The target was a stress-response A/B barrel domain-containing protein.

Target sequence: MTIRHVVMLKLATEDPSERAEQVARIKAGIESLPAVVPEILSFEVGINALFSGENHDVVLIGDFADAEALQRYVDAPAHREIAGYIRTVVRGRSAVDFEL

Starting antibody Fv, numbered sequentially along each chain: VH: EVQLQESGPSLVKPSQTLSLTCSVTGDTVESLSLSWIRKFPGNKLEYMGYIDSERDIGYHPSLKSRISITRDTSKNQYYLQLNSVTTEDTATYYCASESRPVWGAGTTVTVSS VL: DIVLTQSPATLSVTPGDSVSLSCRASQSVEKDLHWYQQKSHESPRLLIKYATKSESGIPSRFSGSGSGTDFTLSINSVETEDFGMYFCQQTRKDPPTFGGGTKLEIK

Here is the predicted structure of the unmutated complex.
Amino acid sequence: MTIRHVVMLKLATEDPSERAEQVARIKAGIESLPAVVPEILSFEVGINALFSGENHDVVLIGDFADAEALQRYVDAPAHREIAGYIRTVVRGRSAVDFEL
Amino acid sequence: EVQLQESGPSLVKPSQTLSLTCSVTGDTVESLSLSWIRKFPGNKLEYMGYIDSERDIGYHPSLKSRISITRDTSKNQYYLQLNSVTTEDTATYYCASESRPVWGAGTTVTVSS
Amino acid sequence: DIVLTQSPATLSVTPGDSVSLSCRASQSVEKDLHWYQQKSHESPRLLIKYATKSESGIPSRFSGSGSGTDFTLSINSVETEDFGMYFCQQTRKDPPTFGGGTKLEIK
């Protein structure tokens, strides 16, 4: 019933200082969403600590009551704003959505 | 190194569908997020829409009823369709991936009877 | 839609002059403002991203400043290859929008 939404992001930049800035903005933007998107039951953002350049750079893990709640989160104006930024800096995105 | 190249007709009649192709080399469409942008006579630029690496798609609200952006992973290409064109759709059309960044060279389309 | 107003529309200069191009947003775009150059028969080229950050390979004579609603692209000592169109773009709010452009031309 509850859906766990897992997203991993790989940034396009190869510059470590740009990567750190972009990861920080992504993390701050994602962490601001629970205050304005009630569909988010829980949210966690992880920053990659090992094997930089090979591993993905950011992971987010969120829980939603069902698939319709996840879709409302995706369509929320606040989410679309940070998603817009992510599109300008990301080269790769991987996702798994599974039932708890 | 990623390269993008637009192709398609240079002349389309009013009320027809404009269809353009963006061919990709140096990367795969599964790895890119691609946007279509057009430049009108008089140098006005308009962001038309995007398709991302997971096939999430967004369109400019003014075009939403007549635009389609798709991709073909086997041909490594992106496509733009714009239905029911008028002379106001005369423009140079670009495909671009902003995160790289890279732009195609552009293709000029005239809509005229 | 966020309207970006660029001024002046045309700027006539002699090579060696230093110039400033203005972009004003109808509402705050924070730092999500980018500058492009487009020369005749070429695609747009990103110069400055996020108001102040130079894209890799861009000559140091180009610099950007501003935040919120007021932004400036500065060109120190214009060179002959710099003539062309300059556009600002915001990516803070959907849809992304562009300014009307400033034409930099030889006097």

All structures and binding effects described here came from computation, not from measurement.

The first mutant, VH p.Glu54Lys, was predicted to be beneficial. The glutamate in CDR-H2 had rested against target Arg93, whereas the lysine had no lasting partner. The gain may have come from its neighbours: VH Asp52 formed a salt bridge with target Arg87, VH Arg55 a backbone hydrogen bond with target Gln71, and VH Asp56 a contact with target Val74. The substitution was kept.

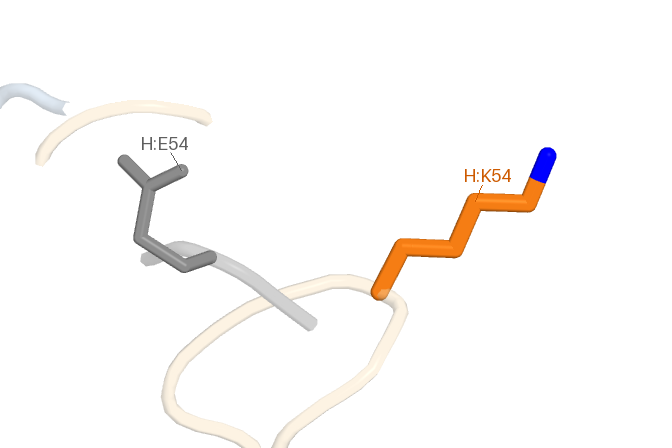
VH p.Glu54Lys, with the old binder laid onto the new pose, the old side chain gray and the new one orange; target residues, blue in close-ups, are too distant to appear. The close-ups each come from a single predicted structure, whose polar contacts are dashed; a bond that most other predictions lack is treated as absent in the text.

VL p.Thr91Asn, in CDR-L3, was predicted to be neutral and was not kept. Unlike the threonine, the asparagine grazed target Gly84 and Thr88. VH Glu98 also met target Thr88, but VL Arg92 lost its salt bridge to target Glu81.

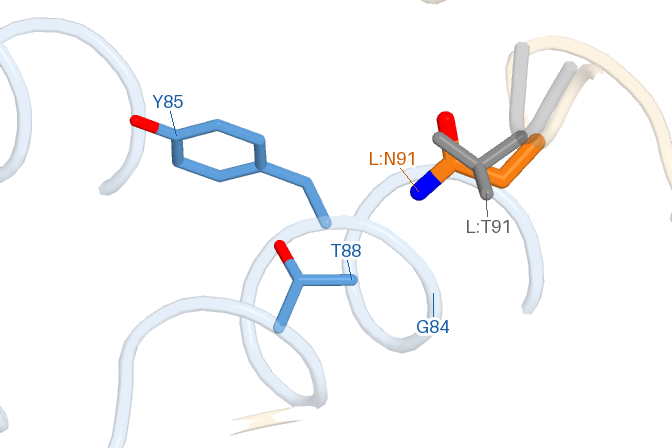
VL p.Thr91Asn beside target Gly84, Tyr85 and Thr88.

Combining VH p.Gly58Met, VH p.Arg100Glu and VL p.Arg92Lys scored below the best design so far. VH Glu100 gave up the arginine's hydrogen bond to the backbone of target Arg91, while VH Met58 added little. VL Lys92 sat near the like-charged target Arg25 instead of pairing with Glu81, and VH Asp52 lost its bridge to target Arg87. Any of these losses could have mattered.

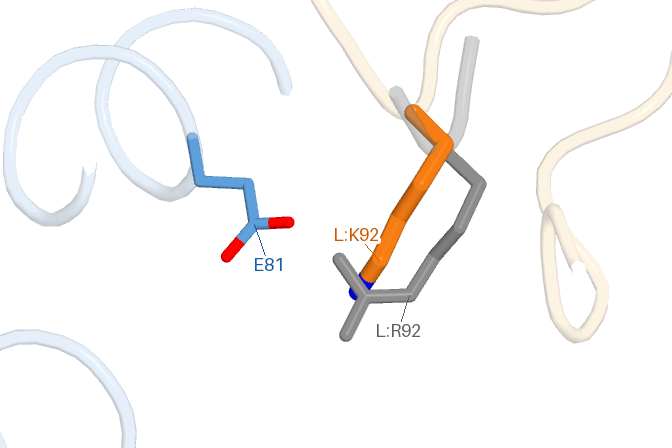
VL p.Arg92Lys with target Glu81.

With VH p.Ser31Asn, p.Ser33Asn and p.Arg55Gly, the modelled interface deteriorated. VH Asn31 stayed peripheral, and VH Asn33 gained hydrogen bonds to the target backbone at Arg87 and Val90. However, CDR-H2 lost its links to target Gln71 and Val74 and its bridge to Arg87, perhaps because glycine loosened the loop.

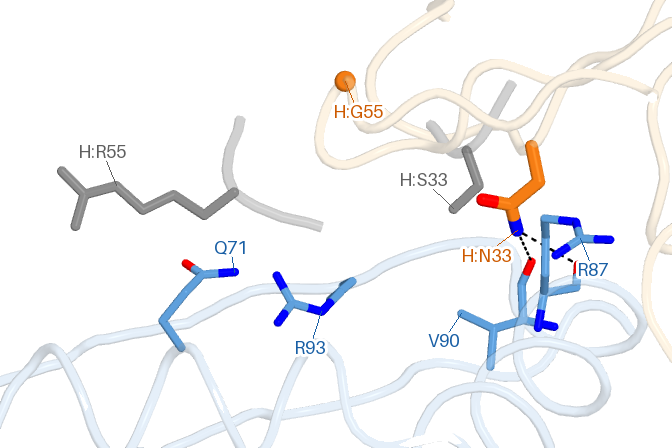
VH p.Ser33Asn and p.Arg55Gly with target Gln71, Arg87, Val90 and Arg93.

The mutant carrying VH p.Asp52Ile, VH p.Arg100Glu and VL p.Asp94Glu scored above the best design so far and replaced it. VH Ile52 still lay against target Arg93 but surrendered the aspartate's salt bridges to Arg87 and Arg93. VL Glu94, one carbon longer than aspartate, now bridged to target Arg87 and leaned on Arg80. VH Glu100 removed a positive charge beside target Arg91, at the cost of a hydrogen bond. Better charge placement was a plausible explanation, though no substitution was tested alone.

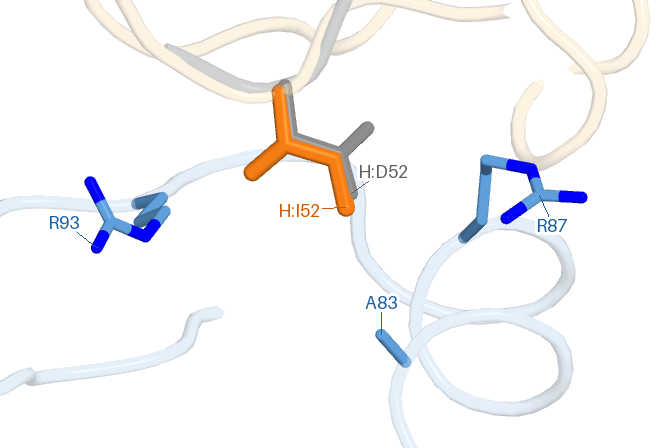
VH p.Asp52Ile with target Ala83, Arg87 and Arg93.

Together, VH p.Tyr50Trp, VH p.Glu98Lys and VL p.Glu94Arg were predicted to be strongly deleterious. No reliable binding pose emerged. All three original residues had engaged target Arg87, the glutamates through salt bridges, so reversing both charges probably turned attraction into repulsion.

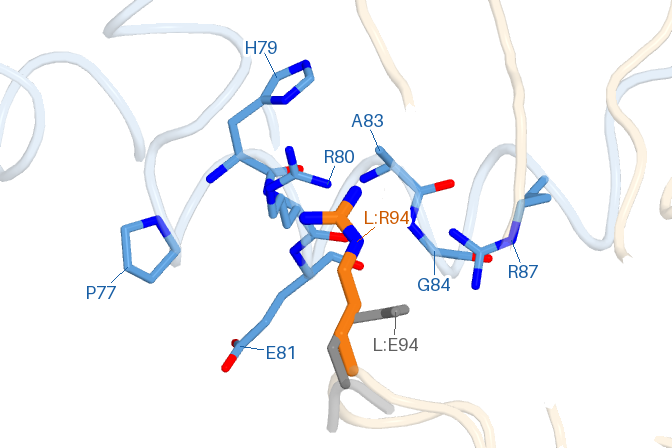
VL p.Glu94Arg, laid onto the earlier design's pose, near target Arg80, Glu81 and Arg87.

VH p.Ser33Asp, p.Tyr50Gln and p.Ser99Glu scored far below the best design so far, and the antibody could not be placed with confidence. VH Tyr50 had contacted target Arg80 and Arg87, while VH Ser99 had fitted against target Thr88, Val89 and Val90. A larger, charged side chain may have suited that snug spot poorly.

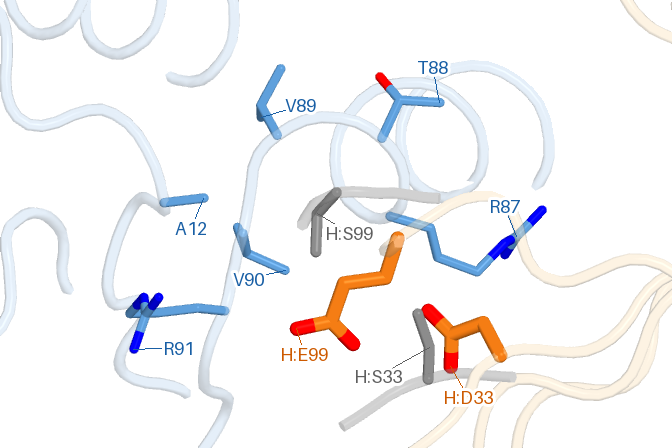
VH p.Ser99Glu and p.Ser33Asp with target Ala12 and Arg87 through Arg91.

VH p.Asp27Tyr, p.Ser53Trp and p.Gly58Asp were predicted to be neutral as a group and were left behind. Three marginal contacts became closer: VH Tyr27 hydrogen-bonded to the backbone of target Arg91, VH Trp53 lay against target Arg93, and VH Asp58 paired with target Arg80. Losing the backbone bond between VH Ser31 and target Arg93 may have offset these gains.

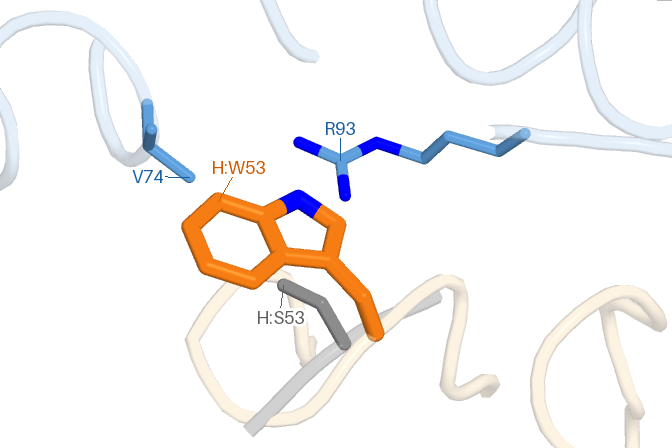
VH p.Ser53Trp with target Val74 and Arg93.

Tried again on the updated design, VL p.Thr91Asn scored about level with it. Where threonine had skimmed target Thr88, the amide hydrogen-bonded to the backbone of target Gly84. The extra bond brought no clear advantage, and threonine stayed.

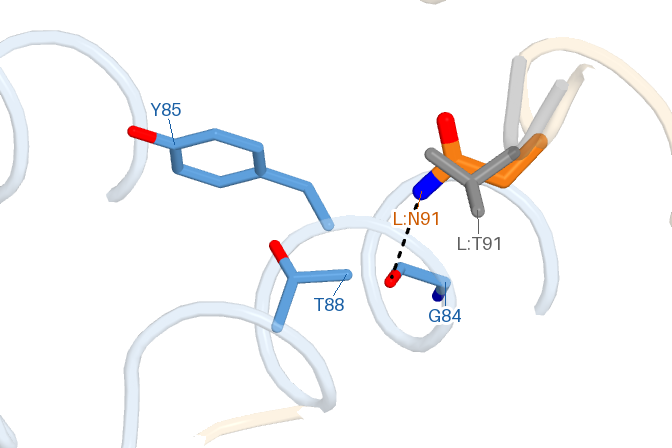
VL p.Thr91Asn with target Gly84, Tyr85 and Thr88.

After VH p.Tyr50Phe, VH p.Arg55Gln and VL p.Pro96Ser, the modelled interface deteriorated. VH Gln55 preserved the backbone bond to target Gln71, but VH Phe50 lacked the hydroxyl that had bonded to target Arg80. VL Ser96 lost the proline's faint contact with target Arg87, and the salt bridge from VL Glu94 shifted from that arginine to target Arg80, possibly a poor exchange.

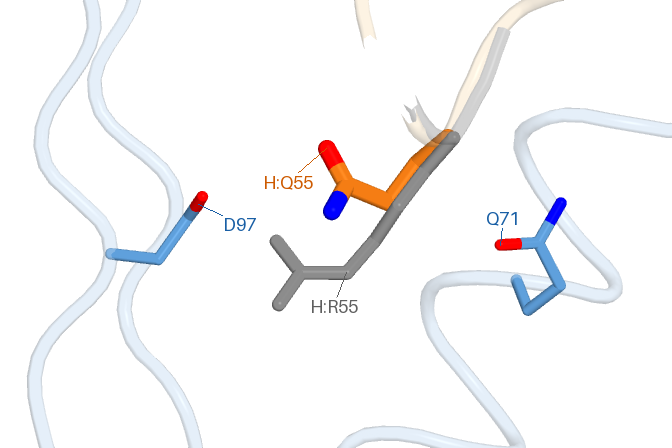
VH p.Arg55Gln with target Gln71 and Asp97.

On its own, VL p.Tyr50Leu was predicted to be deleterious. This CDR-L2 tyrosine had pressed against target Tyr85 and hydrogen-bonded to Thr88, whereas leucine merely brushed target Arg25. Hydrophobic bulk apparently could not replace a ring tipped with a hydroxyl.

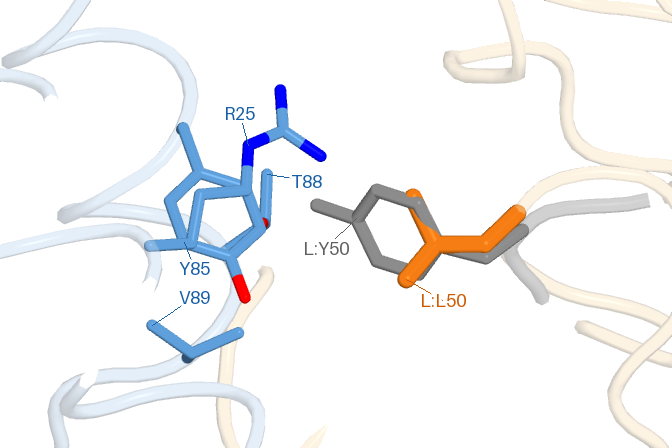
VL p.Tyr50Leu among target Arg25, Tyr85, Thr88 and Val89.

A mutant with VH p.Ser31Glu, VL p.Asp32Ser and VL p.Tyr50Phe scored below the best design so far. Each position lost a polar interaction with the target: respectively, the backbone bond to Arg93, the salt bridge to Arg25 and the hydrogen bond to Thr88. The phenylalanine ring touched target Tyr85 and Val89, which seemingly did not compensate.

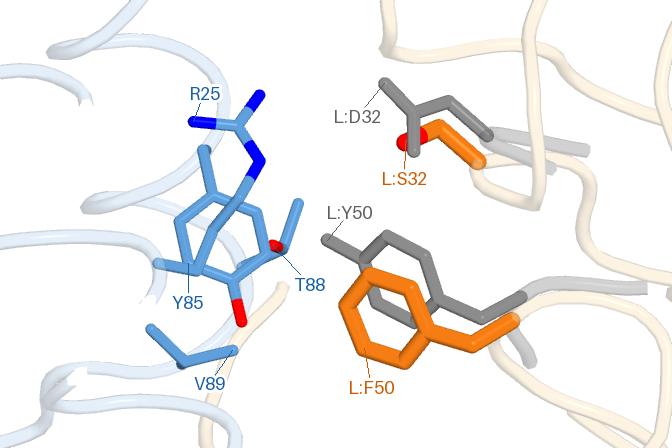
VL p.Tyr50Phe and p.Asp32Ser with target Arg25, Tyr85, Thr88 and Val89.

With VH p.Ser33Arg, VH p.Glu98Trp and VL p.Lys49His, the modelled interface deteriorated sharply, leaving no trustworthy pose. VH Glu98 had paired with target Arg87, and the framework residue VL Lys49 with target Glu18. Removing both bridges while adding bulk and positive charge near target Arg87 was a likely cause.

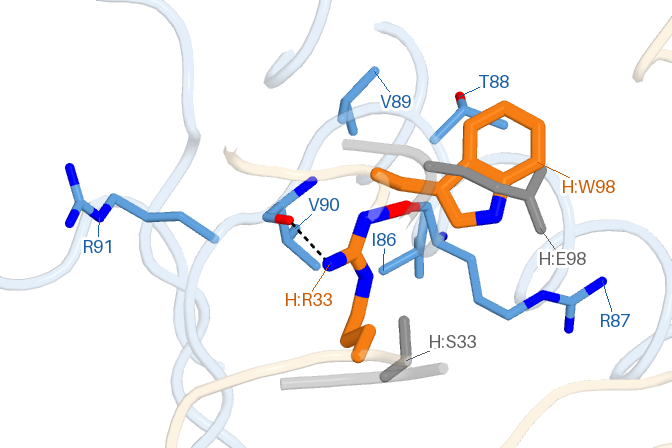
VH p.Ser33Arg and p.Glu98Trp with target Ile86 through Arg91.

VH p.Ser31Leu, in CDR-H1, was predicted to be neutral and was not adopted. The backbone bond to target Arg93 disappeared, but neighbouring VH Leu32 settled against target Ile86, Val90 and Arg93, suggesting an even trade.

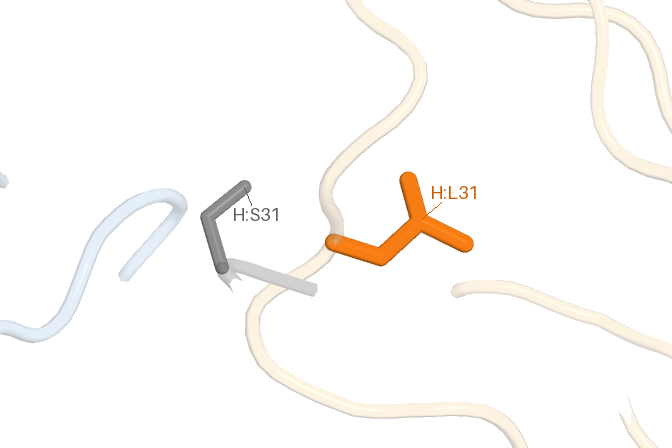
VH p.Ser31Leu, with the old binder laid onto the new pose and no target residue near enough to draw.

The combination of VH p.Ser53Trp, VH p.Glu100Thr and VL p.Tyr50Ser scored below the best design so far. VH Trp53 reached target Leu9 and Arg93, and VH Thr100 stayed at the edge of target Arg91. VL Ser50 retained neither of the tyrosine's contacts, a plausible cause given the leucine result, although backbone bonds to target Gln71 and Arg93 also vanished.

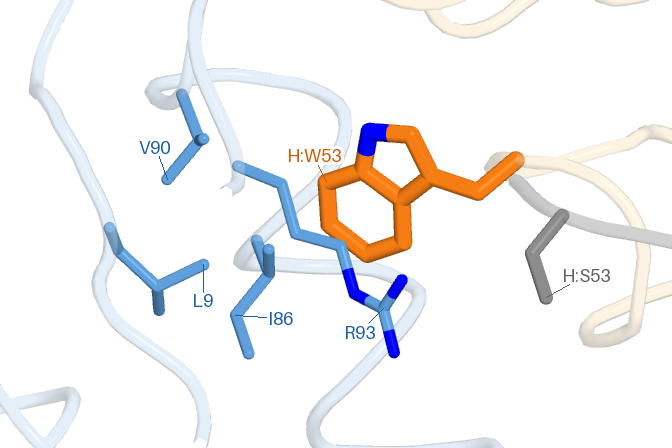
VH p.Ser53Trp with target Leu9, Ile86, Val90 and Arg93.

VH p.Ser31Thr, VH p.Ser33Tyr and VL p.Asp32Tyr were jointly predicted to be deleterious. VH Thr31 still bonded to the backbone of target Arg93, and VH Tyr33 spread across target Ile86, Arg87, Val90 and Arg93. Yet VL Tyr32 replaced the salt bridge to target Arg25 with a hydrogen bond, VL Tyr50 lost both its contacts, and VL Lys93 lost its bridge to target Glu81. The new rings may have displaced more valuable interactions.

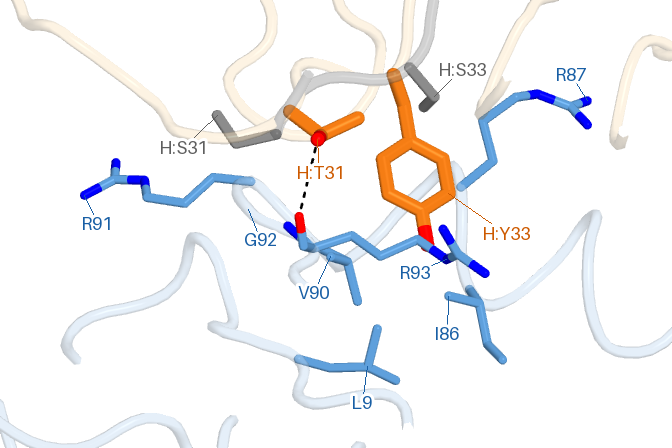
VH p.Ser33Tyr and p.Ser31Thr near target Ile86, Arg87, Val90 and Arg93.

With VH p.Ser31Asn, VH p.Ser99Ala and VL p.Thr91Asn, the modelled interface improved, and all three were kept. VH Asn31 made its backbone bond with target Gly92 instead of Arg93. In CDR-H3, VH Ala99 stayed against target Thr88 and Val89 and bonded to the backbone of Arg87 instead of Val90. VH Asp27 and VH Leu32 newly engaged target Arg91. VL Asn91 made only light contacts and had been neutral alone, hinting that the VH changes or the combination mattered.

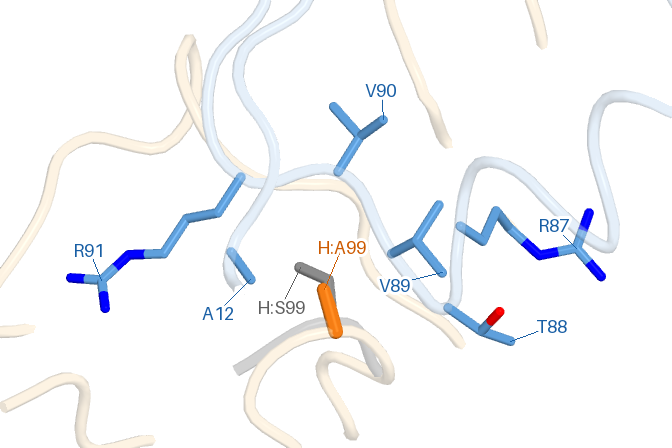
VH p.Ser99Ala with target Ala12 and Arg87 through Arg91.

That mutant was the best overall and scored far above the start. It carried VH p.Ser31Asn, p.Asp52Ile, p.Glu54Lys, p.Ser99Ala and p.Arg100Glu, plus VL p.Thr91Asn and p.Asp94Glu.

Final design: VH: EVQLQESGPSLVKPSQTLSLTCSVTGDTVENLSLSWIRKFPGNKLEYMGYIISKRDIGYHPSLKSRISITRDTSKNQYYLQLNSVTTEDTATYYCASEAEPVWGAGTTVTVSS VL: DIVLTQSPATLSVTPGDSVSLSCRASQSVEKDLHWYQQKSHESPRLLIKYATKSESGIPSRFSGSGSGTDFTLSINSVETEDFGMYFCQQNRKEPPTFGGGTKLEIK

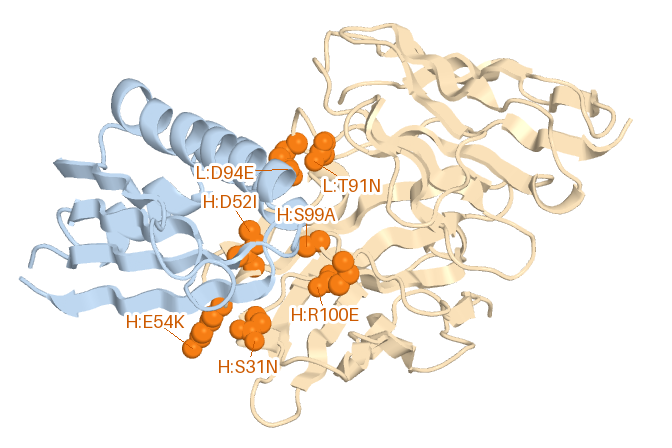
The final complex, with the target pale blue, the binder pale orange and side chains that differ from the start as orange spheres.

Overall, the predictions favored well-placed acids facing the target's arginines: VH Glu98 and VL Glu94 at Arg87, VH Asp27 and VH Glu100 at Arg91, and VL Asp32 at Arg25. Conversely, VL Lys49, Lys53 and Lys93 met target Glu18, Glu21 and Glu81. The predictions also favored tyrosine at VL position 50, against target Tyr85 and Thr88. Less certainly, since the evidence came from combined substitutions, they favored tyrosine at VH position 50, a small residue at VH position 99, and backbone hydrogen bonds from CDR-H1 and CDR-H2.

The changes to avoid, by these predictions, were replacing either tyrosine, putting positive charges or bulky groups around target Arg87, and trading established polar interactions for extra packing. More contact alone did not reliably make a better modelled interface.